Q: The target is a capsular polysaccharide biosynthesis protein.

Target sequence: MKKLIVDLDGTLTQANTSDYRNVLPRLDVIEQLREYHQLGFEIVISTARNMRTYEGNVGKINIHTLPIITEWLDKHQVPYDEILVGKPWCGHDGFYIDDRAVRPSEFASMNLEEIHQLFEKEKSCS

Starting minibinder sequence: SEDFIDRMSDLFPKEVKERAKEVYRKAKESGETQVYSDDDGTSIFTEIRGKYGYTYVYWNGNLVLVKIDVDN

In silico complex, binder last:
Amino acid sequence: MKKLIVDLDGTLTQANTSDYRNVLPRLDVIEQLREYHQLGFEIVISTARNMRTYEGNVGKINIHTLPIITEWLDKHQVPYDEILVGKPWCGHDGFYIDDRAVRPSEFASMNLEEIHQLFEKEKSCS
Amino acid sequence: SEDFIDRMSDLFPKEVKERAKEVYRKAKESGETQVYSDDDGTSIFTEIRGKYGYTYVYWNGNLVLVKIDVDN
């Protein structure tokens, strides 16, 4: 089994904005995501959207946030198999660190072999 | 197919996954939204919209949505 764990805001959307219904899609990322889905990758959307707003309350996210997410994803025909809400929010000045992560621009412009070489390079830094 | 329910996040116990498959089957058969909840705090519902089933599973503070092609 092979999965892509894909962020939503700033990754599939062009901006990290509170206008969630109308935000423009990052078509280069979405087109690449469709290619991977056709290759048999399962697509999991993992998002911190509204975690600050609802103070980590996933019940409120279910009611207020998740319908807007599904509506937007379906409108733009984003392939997804799963949505996980409740991703920890990094705060205003934080960021994620992961040895299996790529930037959205790298994902959109690099082929799978090039991406694997980034991961192999990280392993050699031990 | 309901196999996607089996492959959803490993955080969810097998019993919860089996319950979600039952809810999905009932929704697929009836064409109407089906729900389940219990005293342990599990909530599951499935709605069918066009060729897709949308199964929502809440358990132990975790929430996942699984999108299922009803013809697969």
């Amino acid at each position: 089994m092979k999965k892509l764990i894909v962020d939503l805001d700033g990754t599939l959307t062009q901006a990290n904005t509170s206008d969630y219904r109308n935000v423009l899609p990052r078509l280069d990322v979405i087109e690449q995501l469709r290619e991977y889905h056709q290759l048999g990758f399962e697509i999991v959307i993992s998002t911190a959207r509204n975690m600050r707003t609802y103070e980590g309350n996933v019940g409120k996210i279910n009611i207020h946030t998740l319908p807007i997410i599904t509506e937007w994803l379906d409108k733009h025909q984003v392939p997804y198999d799963e949505i996980l809400v409740g991703k920890p929010w990094c705060g205003h000045d934080g960021f994620y660190i992961d040895d299996r992560a790529v930037r959205p621009s790298e994902f959109a412009s690099m082929n799978l072999e090039e991406i694997h070489q980034l991961f192999e390079k990280e392993k050699s830094c031990s | 197919s309901e196999d996607f329910i089996d492959r959803m996040s490993d955080l969810f116990p097998k019993e919860v996954k089996e319950r979600a498959k039952e809810v999905y089957r009932k929704a697929k058969e009836s064409g109407e939204t089906q729900v389940y909840s219990d005293d342990d705090g599990t909530s599951i519902f499935t709605e069918i919209r066009g060729k897709y089933g949308y199964t929502y599973v809440y358990w132990n503070g975790n929430l996942v949505l699984v999108k299922i092609d009803v013809d697969n």

A: Every structure and every effect on binding described here comes from computation, not from measurement.

Q: What does Leu65Val do in the binder's fourth strand?

A: Leu65 rests against the target's Leu66 and Ile83, and pairs its backbone with Ile83. The candidate is expected to be a weaker binder, so the starting design remains the parent. No reliable bound structure emerges, but the shorter valine may fall short of the hydrophobic surface that leucine reaches.

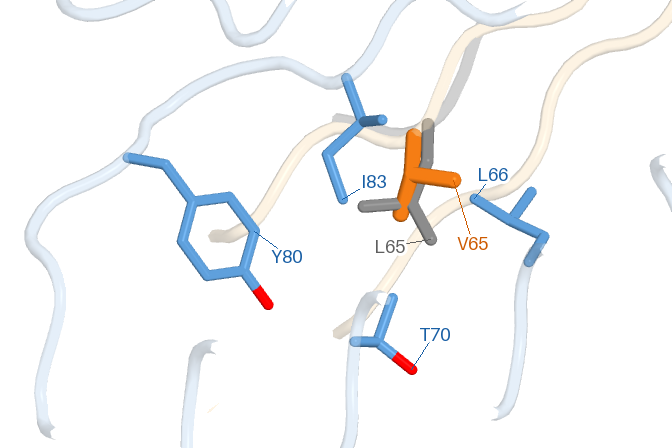
Leu65Val is shown with the old side chain in gray, the new one in orange, and target residues Leu66, Thr70, Tyr80 and Ile83 in blue. Only one of the repeated predictions is pictured each time, with dashes for its possible hydrogen bonds; the discussion ignores those that don't recur across predictions.

Q: How about Leu63Tyr with Val66Tyr, on the same strand?

A: The binder's Leu63 lies against target Asn62, Leu66 and Val85, while its Val66 only grazes target Asp81 and Glu82. A weaker binder is expected, and neither swap is kept. The placement is uncertain. Two large rings might crowd the strand, though their effects cannot be separated.

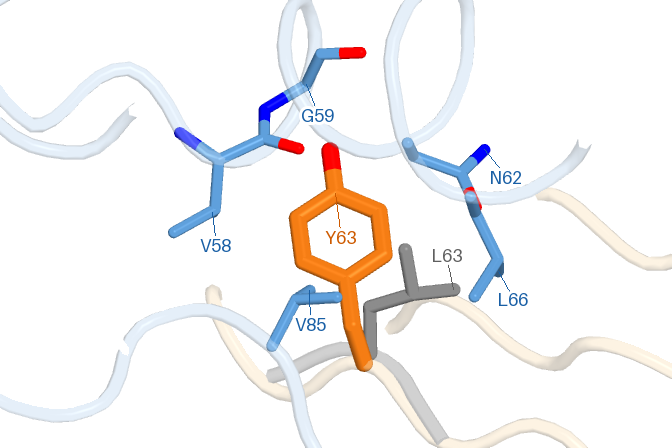
Leu63Tyr is shown with target Val58, Gly59, Asn62, Leu66 and Val85.

Q: And Tyr54His together with Leu65Ile?

A: Tyr54, in the binder's third strand, hydrogen-bonds to target Asp74, and Leu65 sits on target Leu66 and Ile83. This pair is expected to bind more weakly than the parent and is dropped. There is no dependable model of the complex. Histidine may not reach Asp74, or isoleucine's branching near the backbone may fit poorly.

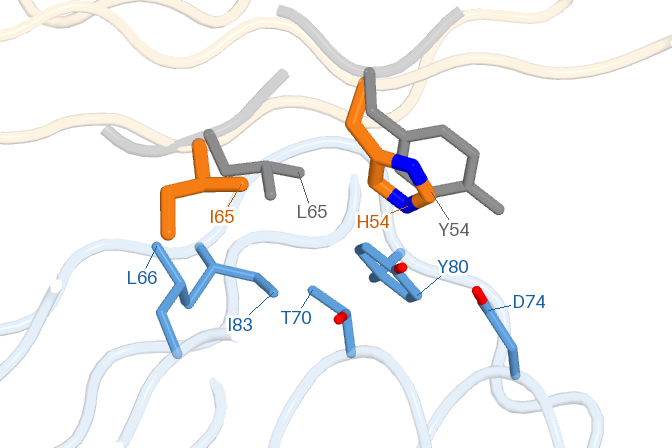
Leu65Ile and Tyr54His are laid onto the parent's pose beside target Leu66, Thr70, Asp74, Tyr80 and Ile83.

Q: What happens with Phe4Lys, in the binder's first helix?

A: Phe4 leans on two acidic target residues, Glu42 and Asp81. The candidate is expected to be a much stronger binder, and it becomes the parent. Lys4 lies against Asp81 and forms a salt bridge with it. A positive charge probably suits this acidic patch better than a hydrophobic ring does.

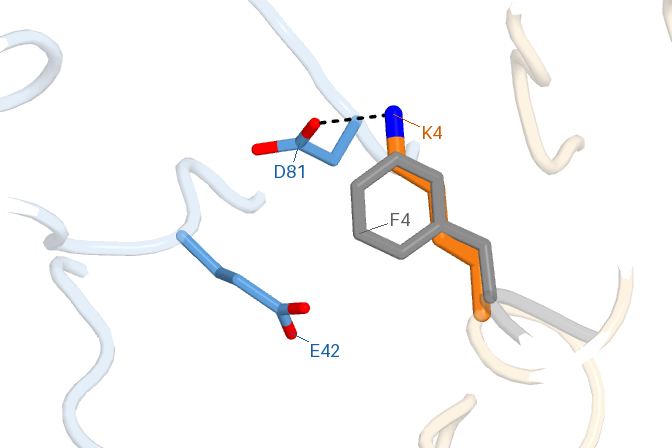
Phe4Lys is shown with target Glu42 and Asp81.

Q: With Lys4 in place, what does Tyr54Val do?

A: It removes the binder side chain that hydrogen-bonds to target Asp74. A far weaker binder is predicted, so Tyr54 stays. The candidate cannot be placed with confidence, but valine is short and has no hydroxyl, which suggests that tyrosine's reach and hydrogen bond matter.

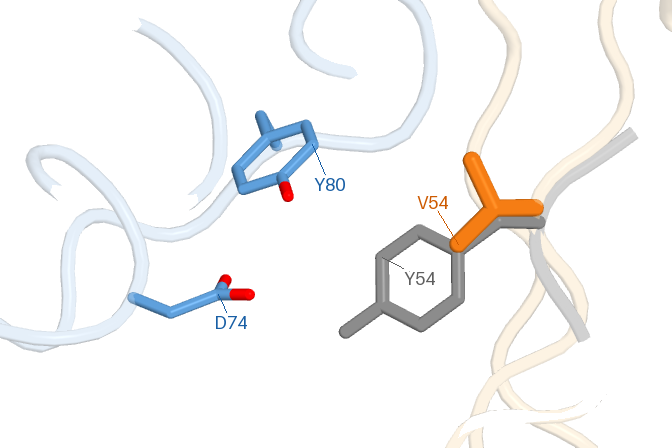
Tyr54Val is laid onto the parent's pose near target Asp74 and Tyr80.

Q: What about Arg7Phe, in the first helix?

A: The binder's Arg7 lies along target Glu42, forms a salt bridge with it, and makes a backbone hydrogen bond to target Lys3. The swap is expected to give a weaker binder and is set aside. Phe7 keeps the Lys3 bond and touches target Met1, which apparently does not make up for losing the charge pair with Glu42.

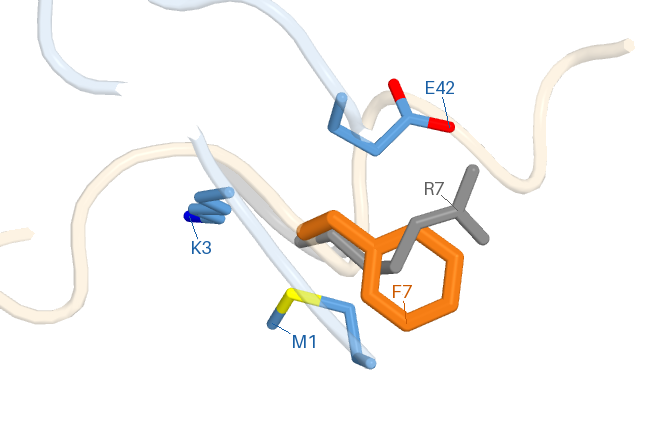
Arg7Phe is shown with target Met1, Lys3 and Glu42.

Q: How does Met8Leu with Leu63Phe fare?

A: Met8, in a binder loop, just brushes target Glu82. In this parent, Leu63 contacts target Val58, Asn62, Leu66 and Val85, and pairs its backbone with Val85. The candidate is expected to be a much weaker binder, and the parent stands.

Leu8 now presses on Glu82, but Phe63 loses Val58 and Val85, including the backbone bond. Binder Ser9 loses its backbone hydrogen bond to Glu82 and its contact with target Leu84, while binder Tyr58 leaves target Val58. The ring may pry the strands apart, though either swap could contribute.

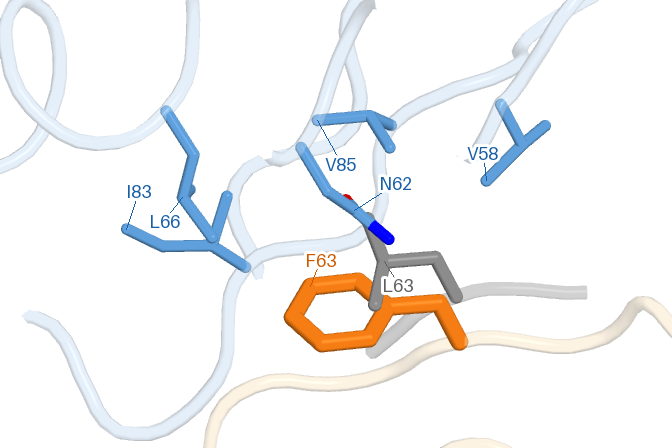
Leu63Phe is shown with target Val58, Asn62, Leu66, Ile83 and Val85.

Q: What about Lys4His plus Lys67Met?

A: The binder's Lys4 forms a salt bridge with target Asp81. Its Lys67, in the fourth strand, forms another with target Asp74, rests on target Tyr80 and pairs its backbone with Asp81. Predicted binding is far weaker, so both lysines stay. No trustworthy structure results, but giving up positive charges that face aspartates is a plausible cause.

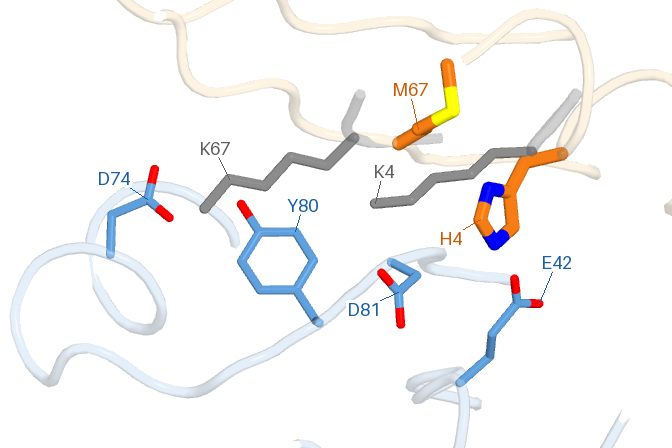
Lys67Met and Lys4His are laid onto the parent's pose with target Glu42, Asp74, Tyr80 and Asp81.

Q: What does Met8Leu do alone?

A: The binder's Met8 has only its glancing contact with target Glu82. The candidate is expected to be a weaker binder and is not kept. Leu8 sits more firmly on Glu82, but binder Ser9 again loses its hold on target Glu82 and Leu84. This swap is therefore enough to disturb its neighbor, perhaps because the branched side chain shifts the loop.

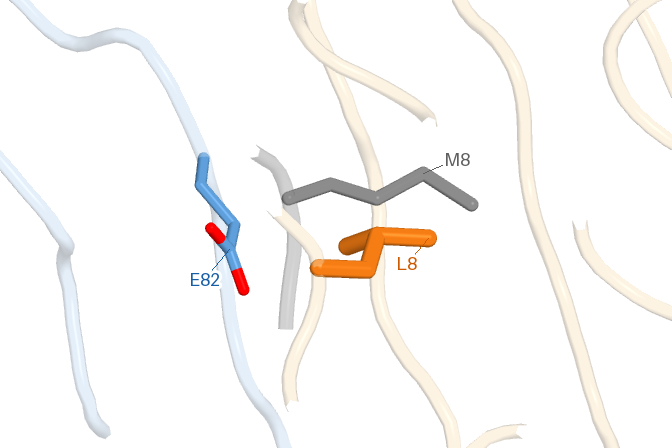
Met8Leu is shown beside target Glu82.

Q: And Leu63Phe paired with Val66Ile?

A: Binder Leu63 nestles among target Val58, Asn62, Leu66 and Val85, and binder Val66 skims target Asp81 and Glu82. The expectation is a weaker binder, leaving the parent unchanged.

Ile66 stays peripheral, while Phe63 loses Val58 and the backbone bond to Val85. Binder Tyr58 moves from target Val58 to Asn62, where it gains a hydrogen bond, and binder Ser9 lets go of target Glu82 and Leu84. The bulkier ring is the likelier cause, though it is not isolated here.

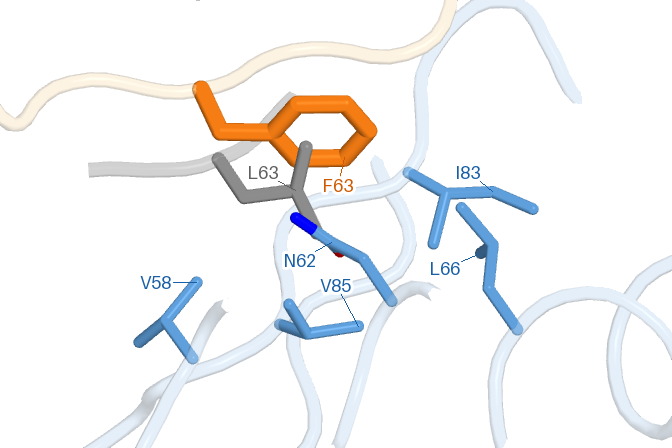
Leu63Phe appears among target Val58, Asn62, Leu66, Ile83 and Val85.

Q: What comes of Met8Lys?

A: This puts a positive charge where the binder's Met8 lightly meets target Glu82. A much weaker binder is expected, and Met8 stays. With no reliable complex, the contacts cannot explain the result. A nearby acid is evidently not enough to make lysine useful, and methionine may help shape the loop.

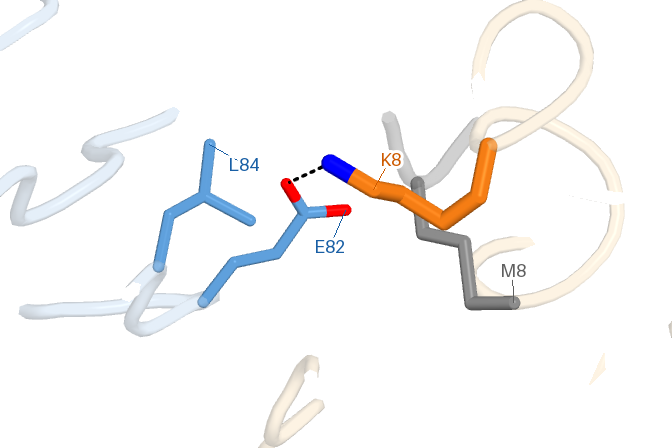
Met8Lys is shown with target Glu82 and Leu84.

Q: How about Arg7Phe with Ser9Asp?

A: Binder Arg7 engages target Glu42 and Lys3, while Ser9, in the following loop, has a backbone bond to target Glu82 and touches target Leu84. This candidate is expected to be a far weaker binder and is dropped. Phe7 touches only target Met1, and Asp9 keeps the Glu82 bond but loses Leu84. The decline exceeds that of Arg7Phe alone, possibly because aspartate is repelled by Glu82.

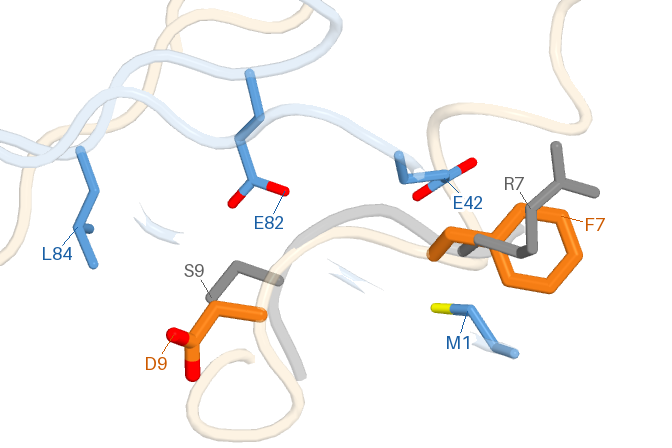
Arg7Phe and Ser9Asp are shown with target Met1, Glu42, Glu82 and Leu84.

Q: What about Met8Lys with Val66Asn?

A: Both binder residues make only faint contact, Met8 with target Glu82 and Val66 with target Asp81 and Glu82. Binding is expected to be much weaker, so neither swap carries forward. The bound arrangement is unresolved. Met8Lys already gives a large decline alone, so this says little about asparagine.

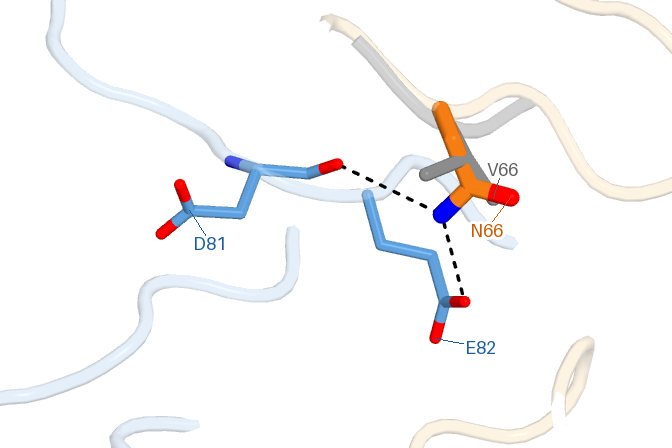
Val66Asn is shown with target Asp81 and Glu82.

Q: What does Gly61Glu do?

A: Gly61 lies in a binder loop, at the fringe of target Val58. The candidate is expected to bind about as well as the parent, which is retained. Glu61 makes equally little contact, so it probably has little to gain or disrupt.

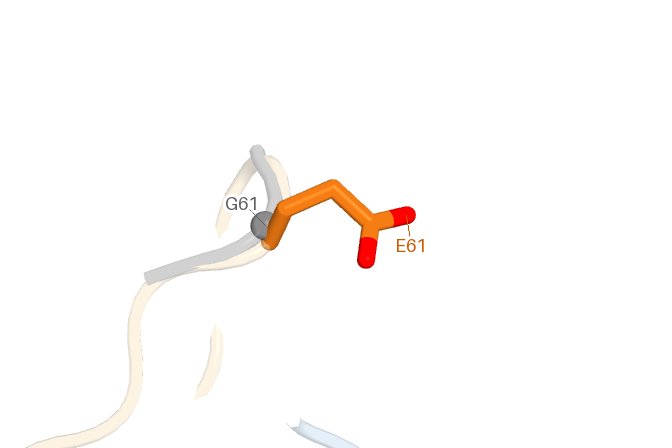
Gly61Glu is shown with no target residue close enough to draw.

Q: And Met8Leu with Tyr52Phe?

A: Binder Met8 grazes target Glu82, and Tyr52, in the binder's third strand, has no consistent target contact. The pair is predicted to make a weaker binder and is left behind. As with Met8Leu alone, Leu8 settles on Glu82 while binder Ser9 loses target Glu82 and Leu84. Phe52 makes no lasting contact and seems to offer no rescue.

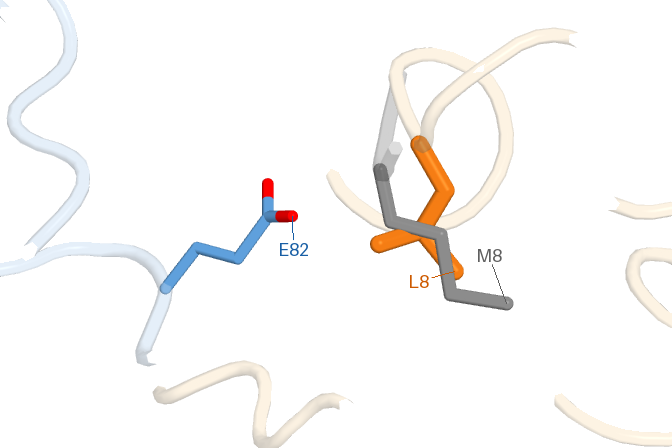
Met8Leu appears next to target Glu82.

Q: How does Arg7Tyr with Leu63Tyr turn out?

A: Binder Arg7 supplies the salt bridge to target Glu42 and a backbone bond to target Lys3. Binder Leu63 fits against target Val58, Asn62, Leu66 and Val85. A far weaker binder is expected, and the parent holds. No clear placement emerges, but the swaps plausibly combine a lost charge pair with crowding at position 63.

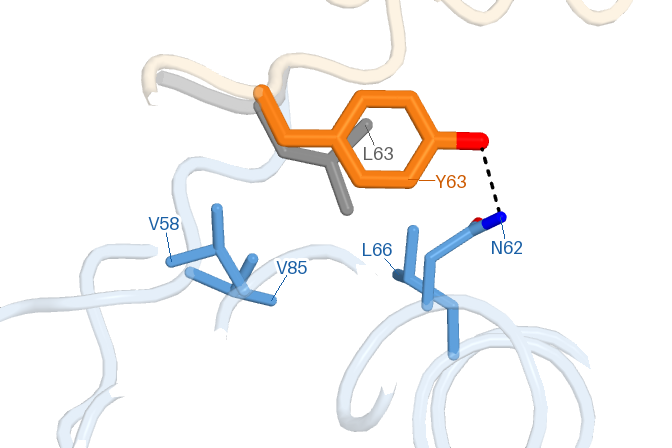
Leu63Tyr is shown with target Val58, Asn62, Leu66 and Val85.

Q: What about Phe45Arg with Leu65Glu?

A: Phe45, in the binder's second strand, has no regular contact with the target. In this parent, binder Leu65 touches target Ile83 and pairs with its backbone. The candidate is expected to be a stronger binder, and both swaps enter the new parent.

Glu65 keeps the Ile83 contacts and also meets target Thr70, with a hydrogen bond. Binder Tyr54 now touches Thr70 too, while Arg45 has no steady partner. The new polar contact may help, but neither swap can be credited alone.

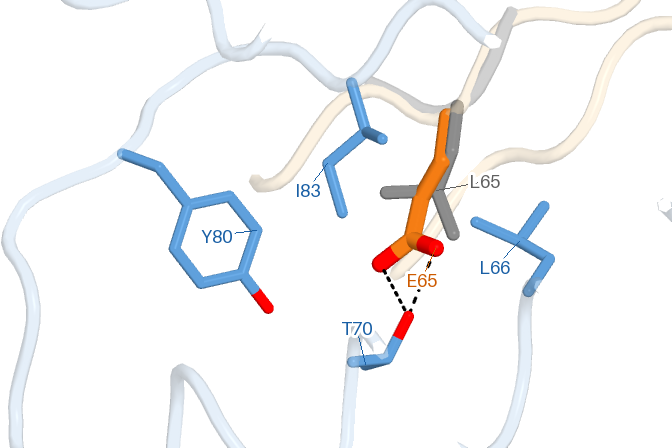
Leu65Glu is shown with target Leu66, Thr70, Tyr80 and Ile83.

Q: And Tyr58Ile with Glu65Leu?

A: Tyr58, in the binder's third strand, rests on target Val58, and binder Glu65 engages target Thr70 and Ile83. A stronger binder is expected, so this candidate becomes the parent.

Ile58 lies against target Asn62. Leu65 keeps Ile83 and touches target Leu66, while the Thr70 contacts disappear. Binder Arg45 now hydrogen-bonds to Asn62, and binder Leu63 reaches target Ile61. The smaller isoleucine may let the sheet settle against this target helix, although the swaps are not separated. Glutamate at 65 thus appears dispensable.

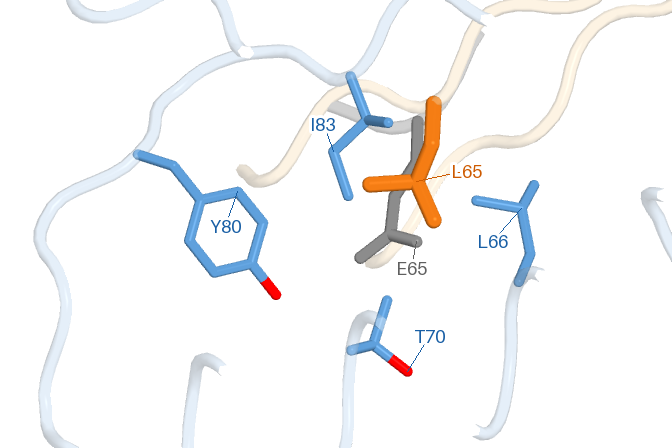
Glu65Leu is shown with target Leu66, Thr70, Tyr80 and Ile83.

Q: Which design ranks best overall?

A: That last candidate does. It differs from the start by Phe4Lys, Phe45Arg and Tyr58Ile, and is expected to be a much stronger binder.

Its sequence: SEDKIDRMSDLFPKEVKERAKEVYRKAKESGETQVYSDDDGTSIRTEIRGKYGYTYVIWNGNLVLVKIDVDN

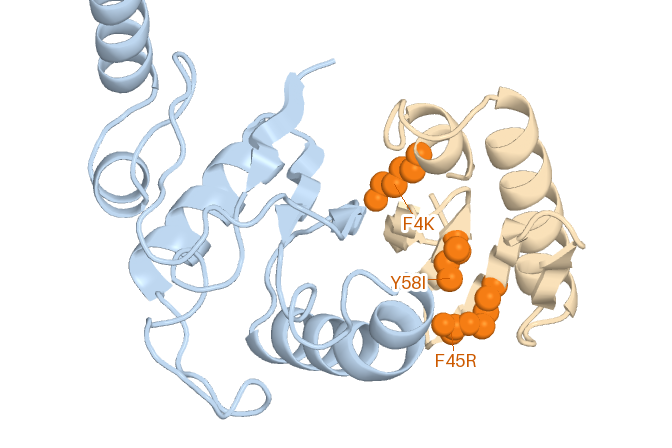
The whole final complex has the target in pale blue and the binder in pale orange, with side chains that differ from the start as orange spheres.

Q: What does this target want from a binder?

A: The predictions favor a binder strand that pairs with the target's backbone, joining positions 63, 65 and 67 to target Val85, Ile83 and Asp81. Leucine suits 63, and either leucine or glutamate can serve at 65. The binder's Val64, Tyr56 and Ile58 add packing against target Leu84, Leu66 and Asn62, respectively.

Around that strand, they favor positive side chains that reach the target's acids: Lys4 to Asp81, Arg7 to Glu42, and Lys67 to Asp74. Binder Tyr54 and Arg45 provide hydrogen bonds to target Asp74 and Asn62, and the binder loop does best with Met8 and Ser9.

The predictions disfavor phenylalanine at binder positions 4 and 7, leucine or lysine at 8, and valine at 54 or 65. With less certainty, since these swaps appear only in pairs, they also argue against aromatic rings at 63, an acid at 9 and removing the charge at 67.